# Antibody substitutions against a bacterial nucleotidyltransferase domain-containing protein

The target is a bacterial nucleotidyltransferase domain-containing protein: MTMSMSMAVATDIEDKVRRFLRLASGKIRIVQAYLFGSSAKGTRHEWSDIDIAIVSPDFSGDPFEDSKLFFPFILQVDRAIEVHPFRPEAFTEANPFVKEILASGVPVEVVSLE

The starting antibody Fv, with heavy (HC) and light (LC) chains each numbered sequentially: VH: QVHLVQSGAEVKEPGSSVTVSCKASGGTSSYRLISWVRQAPGQGLEWMGGIVPFLETATSAQRFQGRVTFTADESTTTVYMDLSSLRSDDTAVYYCARSEPPRPSSGDGRTYFSLASWGQGTLVTVSS VL: EIVMTQSPATLSLSSGERATLSCRASRSIGTGLAWYQQKPGQAPRLLIYDASNRATGFSARFAGSGSGTEFTLTISSLQSEDSAIYYCQQTYNSSSRTFGQGTKVEIK

A model of the two together, with the target as the first chain:
């Protein structure tokens, strides 16, 4: 089954992103998710990271502790996955990194499984 | 110009079920919540729920839980709404609509998805 | 569940007048509010998103404002083509996206 993601995202990346987001959405309330970086632009090569921004009110705001939440899922799906956690108030265009994500990333709407 | 195309009108008996389809044109529809909204004759808009096809994650308004099911066929970019145990007060126009993120905002730093793309509507009439 | 309440139910005004439509949320929704215009026999059209951003294809006569629980749609100079029903919708809660009951705007 081929997902209808943008032509810039490879089919194997789509499958990994799908599997990862399904697992993650079962653990925390994800209000926004974005695939960005080389994987979103279709410039990925086999050693590139799969960059996923995740926005959740459940994050503590300590990036190191928040990233640990996903370690089991990264190991289960693909070690190249790199999660960029944000609390909602930190996900603003005042941050140049966030501005880039909003401008060029592939948005994925996530509805909590609760 | 049409972005979401729905199946045709249906006439149903009470107690039966109906399936309404919504075919999306556009490459990224599978990553968005495809919502279903109904409108009884002369009445307002009522949110029913929807599905994110990519994640196969569905949500439904509490009043429809147990009666409505949302499914997706990613190979045809089509979503389906199944409503069971039909009553005469289920007579309505059923719309599918795609959630759209706004352009990057200067507001409160959050993105609130809104329904910018709507299907043409499907009249379902439930008569005895 | 977040309840959205619109007022008035009907707004009957002359061409050129200023229309003011209200929408209230039962709890704070930040700026997570959209407005839709619906004409008879047509699907709704997105008019305002994020409380105050006008959608492409609508005149600057339409302006949205508010945050938290109180929101307003203003039509600064009512035209005959603005005759429609206007709905607000909270877009704050990703698993429930309830609508207000609508405000019908009529030209006398």

All structures and effects on binding described here are computed predictions, not laboratory measurements.

## 1. HC S30Y + HC R32T

HC S30Y + HC R32T, in CDR-H1, is predicted to be very harmful. Originally, HC Ser30 only grazes target Met5, and HC Arg32 grazes target Pro107 and Glu109. The variant cannot be placed reliably, a loss these faint contacts do not explain.

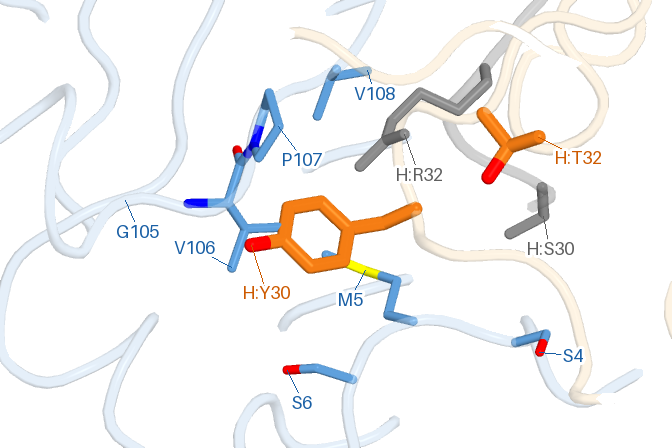
HC S30Y + HC R32T overlaid on the earlier pose near target Met5 and Pro107, with old side chains gray, new ones orange and target residues blue. Here and below, any dashes link polar atoms that lie close in one sampled model; the description keeps to bonds found in a majority of the models.

## 2. HC F54M + LC S94V

With HC F54M + LC S94V, the modelled interface deteriorates sharply. HC Phe54 in CDR-H2 lies against target Glu14, Val17, Arg18 and Val108, while LC Ser94 in CDR-L3 hardly reaches the target. No dependable arrangement emerges afterward. Losing the ring is the likelier cause, though neither substitution is tested alone.

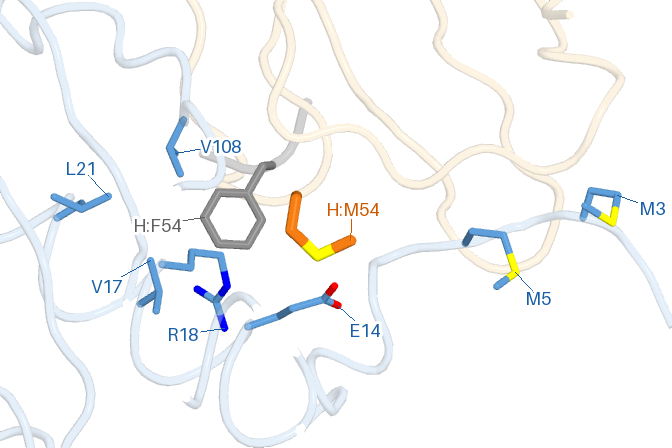
HC F54M beside target Glu14, Val17, Arg18 and Val108.

## 3. HC F54I + HC L55F

HC F54I + HC L55F is predicted to be severely harmful. HC Leu55 originally rests on target Leu21 and Val110, next to HC Phe54. Both replacements are hydrophobic, yet the antibody's placement becomes uncertain, suggesting that shape matters at this patch.

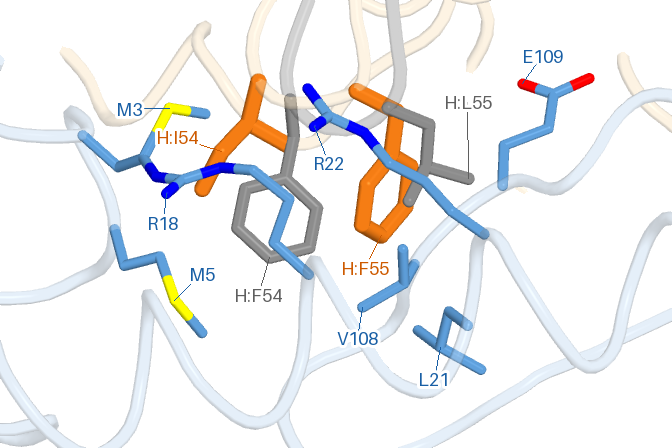
HC F54I + HC L55F overlaid on the earlier pose near target Arg18, Leu21 and Arg22.

## 4. HC G107K

HC G107K, in CDR-H3, makes the modelled interface deteriorate greatly. The glycine has no lasting target contact, and the variant has no trustworthy pose, so contacts offer no explanation. The loop may need glycine's backbone freedom.

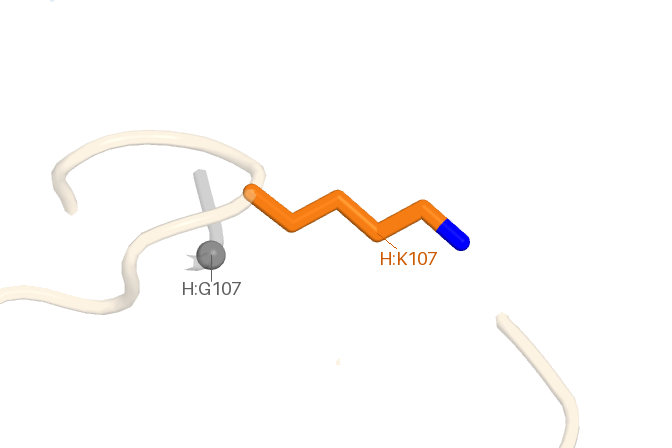
HC G107K overlaid on the earlier pose, with no target residue near enough to draw.

## 5. HC Y31F + LC S94L

HC Y31F + LC S94L is predicted to be harmful. HC Phe31 retains tyrosine's packing against target Val106 and Val108 and its backbone bond to Glu109, but loses the Glu14 hydrogen bond and Met5 contact. LC Leu94 remains peripheral, so the missing hydroxyl is the more plausible cause.

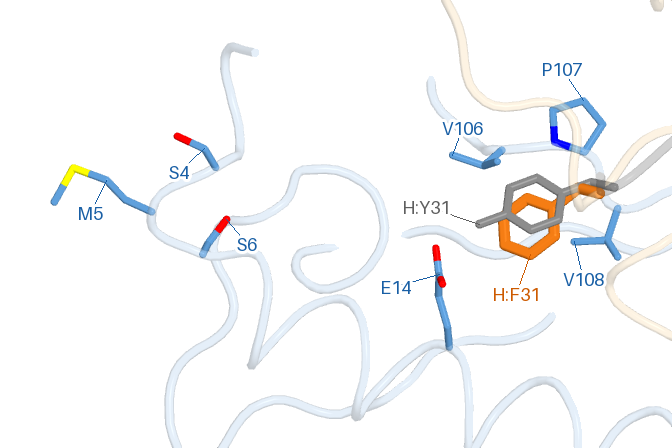
HC Y31F near target Met5, Glu14, Val106 and Val108.

## 6. HC S30R

With HC S30R, the modelled interface improves. Where serine only brushed target Met5, the long, positively charged arginine forms a salt bridge with Glu14 on a target helix, and the pose shifts. That charge pairing probably supplies the gain. This variant replaces the starting antibody as the working design.

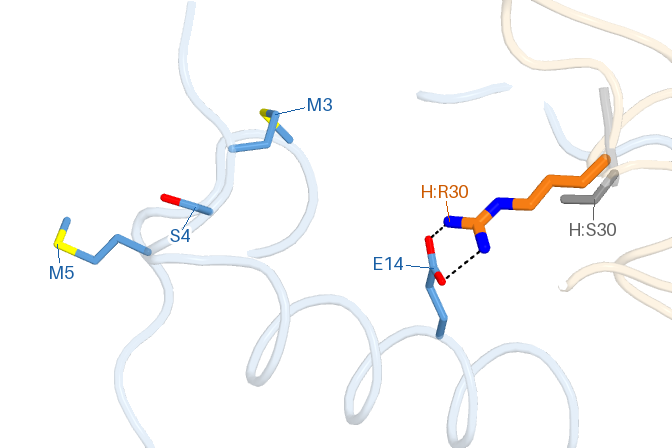
HC S30R near target Met5 and Glu14.

## 7. HC V52I

HC V52I, in CDR-H2, is predicted to be harmful. Valine sits against target Glu109, and the larger isoleucine also reaches Val110 and Val111. Added contact is evidently no guarantee of a better design, and the reason for the loss is unclear. Valine stays.

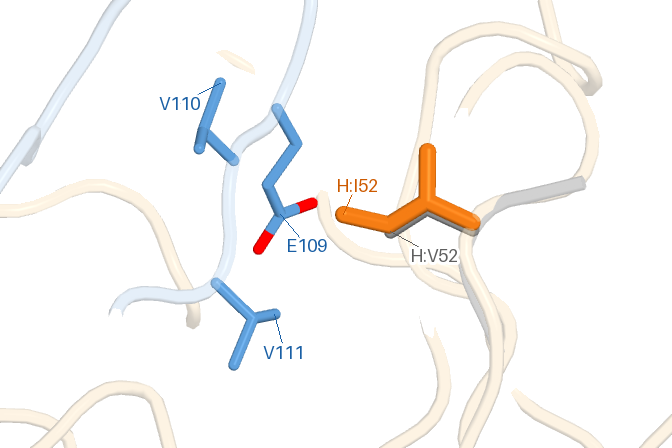
HC V52I beside target Glu109, Val110 and Val111.

## 8. HC L33M + HC L55M

HC L33M + HC L55M is predicted to be helpful, and both enter the working design. HC Met55 keeps leucine's contacts with target Arg18, Leu21 and Val108, and trades packing on Val110 for Arg22. Its flexibility may suit the helix surface.

In CDR-H1, HC Met33 keeps the backbone hydrogen bond to target Glu109 but gives up packing against Glu109 and Val111; HC Thr59 also leaves that valine. Neither methionine can be credited alone.

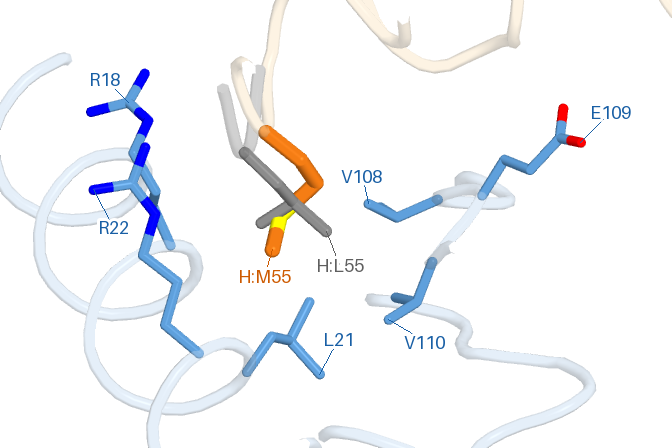
HC L55M among target Arg18, Leu21, Arg22 and Val108.

## 9. HC Y31Q + LC R97S

The modelled interface deteriorates drastically with HC Y31Q + LC R97S. The pair removes the HC Tyr31 side chain, which engages target Glu14, Val106 and Val108, and the salt bridge from LC Arg97 to target Glu109. Either loss could explain why the variant finds no convincing position.

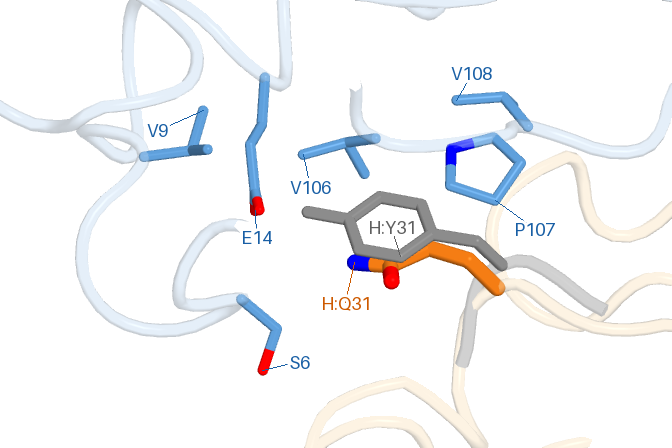
HC Y31Q overlaid on the earlier pose near target Glu14, Val106 and Val108.

## 10. HC F113Y + LC N93D

HC F113Y + LC N93D improves the modelled interface, and both are carried forward. In CDR-H3, HC Tyr113 keeps phenylalanine's packing against target Glu109 and adds Gln32, polar surroundings that may suit tyrosine. LC residue 93 makes no persistent contact before or after, but neighboring LC Tyr92 now meets target Arg29. Either substitution could be responsible.

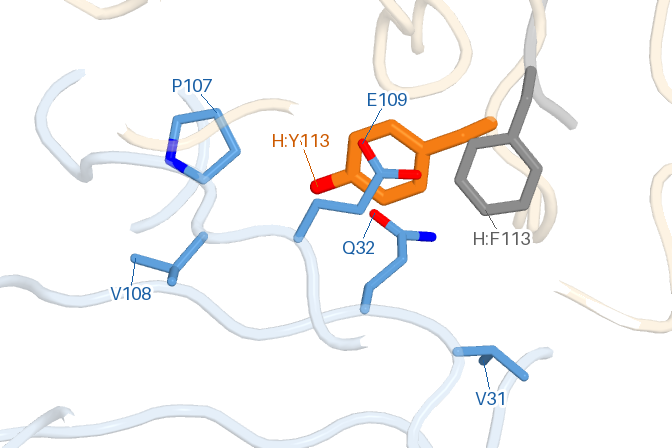
HC F113Y near target Gln32 and Glu109.

## 11. HC R32Q + HC P102G

HC R32Q + HC P102G is predicted to be harmful. HC Gln32 turns a glancing contact into a hydrogen bond to the backbone of target Pro107. However, HC Gly102 loses proline's packing against target Gln32 and may loosen CDR-H3. LC Tyr92 also leaves target Arg29.

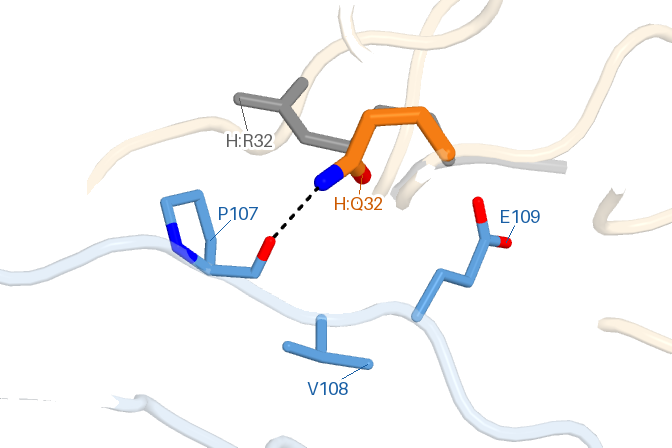
HC R32Q beside target Pro107, Val108 and Glu109.

## 12. HC R32Q + HC M33G

With HC R32Q + HC M33G, the modelled interface deteriorates. HC Gln32 again bonds to target Pro107. HC Gly33 keeps the backbone bond to target Glu109 but loses the Val111 contact that methionine makes in the current working design. Target Arg29 loses LC Tyr92 and lies near the like-charged HC Arg110. HC R32Q is never isolated, so its share remains unknown.

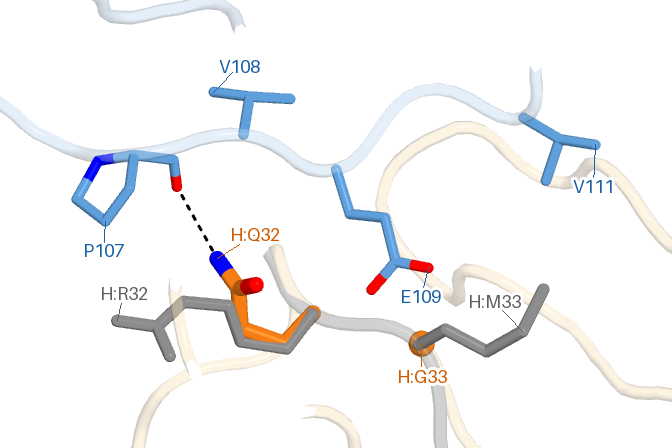
HC R32Q + HC M33G near target Pro107, Glu109 and Val111.

## 13. HC Y113I + LC S95T

HC Y113I + LC S95T is predicted to be harmful. HC Ile113 holds target Glu109 but loses Gln32, while LC Thr95 exchanges faint contacts for packing against target Glu114. In the shifted pose, HC Arg32 gains a salt bridge to target Glu109, but target Arg29 again loses LC Tyr92 and nears HC Arg110. The losses apparently outweigh the gains.

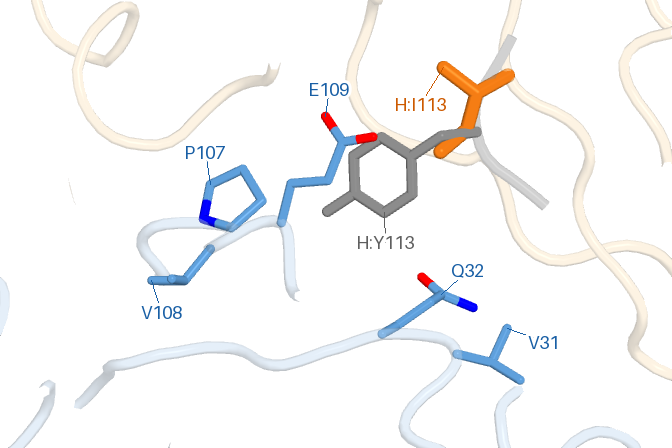
HC Y113I near target Gln32 and Glu109.

## 14. HC M55R

HC M55R causes the modelled interface to deteriorate severely. Arginine keeps only target Val108, abandoning Arg18, Leu21 and Arg22. The HC Glu56 salt bridge to target Arg22 disappears, as does the LC Tyr92 contact. A positive charge probably fits poorly beside a leucine flanked by arginines.

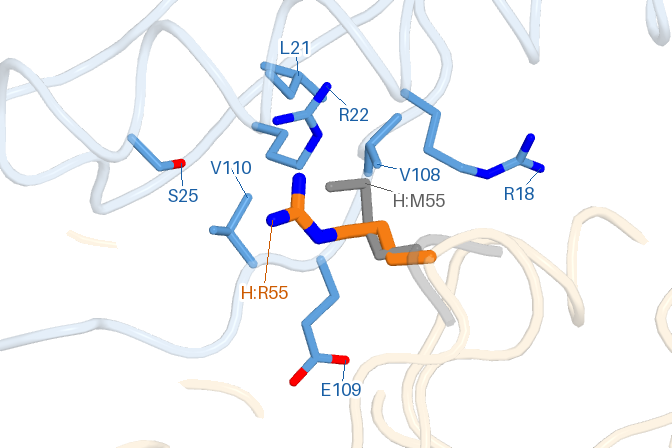
HC M55R near target Arg18, Leu21, Arg22 and Val108.

## 15. HC P104A + LC S94P

HC P104A + LC S94P is predicted to be harmful. HC Pro104 in CDR-H3 rests against target Glu93 and Leu102, whereas alanine merely skims Phe91 and Thr92. LC Pro94 loses the hydrogen bond that serine now makes to the backbone of target Ser112. The pose shifts, weakening the modelled packing of HC Met55 and LC Tyr92 despite new CDR-H1 contacts. Both substitutions may contribute.

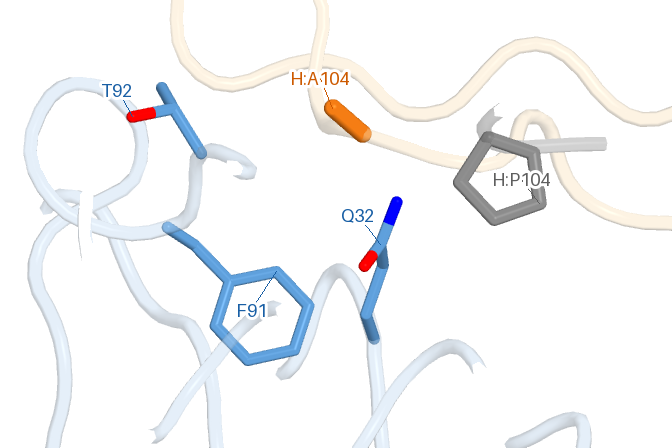
HC P104A near target Phe91 and Thr92, with the old binder overlaid on the new pose.

## 16. HC M33K

With HC M33K, the modelled interface deteriorates greatly. Lysine keeps the backbone bond to target Glu109 and packs there instead of on Val111. The pose shifts, LC Arg97 loses its salt bridge to target Glu109, and HC Met55 and LC Tyr92 lose contacts. Lysine may be disturbing a charge pair that was already satisfied.

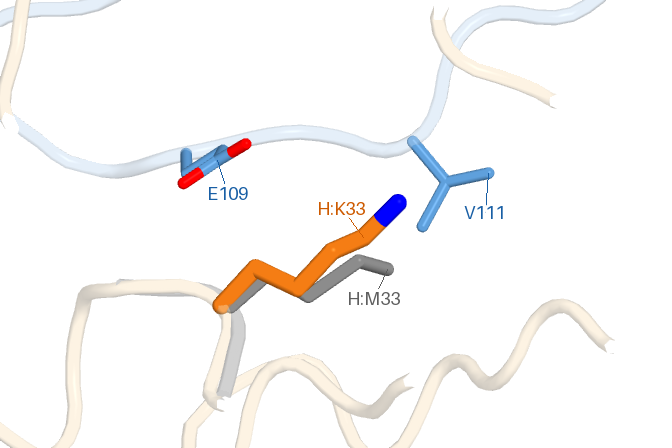
HC M33K beside target Glu109 and Val111.

## What this target wants from a binder

The best design is variant 10, predicted to be far better than the start, with a confidently modelled interface. It carries HC S30R + HC L33M + HC L55M + HC F113Y + LC N93D.

Its sequence: VH: QVHLVQSGAEVKEPGSSVTVSCKASGGTSRYRMISWVRQAPGQGLEWMGGIVPFMETATSAQRFQGRVTFTADESTTTVYMDLSSLRSDDTAVYYCARSEPPRPSSGDGRTYYSLASWGQGTLVTVSS VL: EIVMTQSPATLSLSSGERATLSCRASRSIGTGLAWYQQKPGQAPRLLIYDASNRATGFSARFAGSGSGTEFTLTISSLQSEDSAIYYCQQTYDSSSRTFGQGTKVEIK

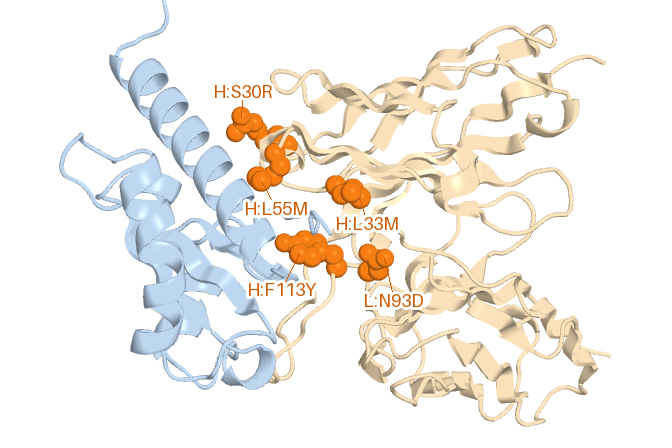
The final complex, with the target pale blue, the binder pale orange and substituted side chains as orange spheres.

At the target helix spanning Glu14 to Arg22, the predictions favor hydrophobic packing bordered by complementary polar groups. Aromatic HC Phe54 and flexible HC Met55 supply the packing. HC Arg30, the only gain isolated to one substitution, joins the HC Tyr31 hydroxyl at target Glu14, while HC Glu56 pairs with target Arg22.

Around target Glu109, they favor backbone bonds from HC Tyr31 and HC Met33, a hydrogen bond from HC Ser99, the ring of HC Tyr113 and the charge of LC Arg97. In CDR-H3, they favor keeping HC Gly107 and, less certainly, HC Pro102 and HC Pro104.

The predictions argue against positive side chains at HC positions 33 and 55 and isoleucine at HC 52. Paired substitutions also caution against removing the rings at HC 31, 54 and 113.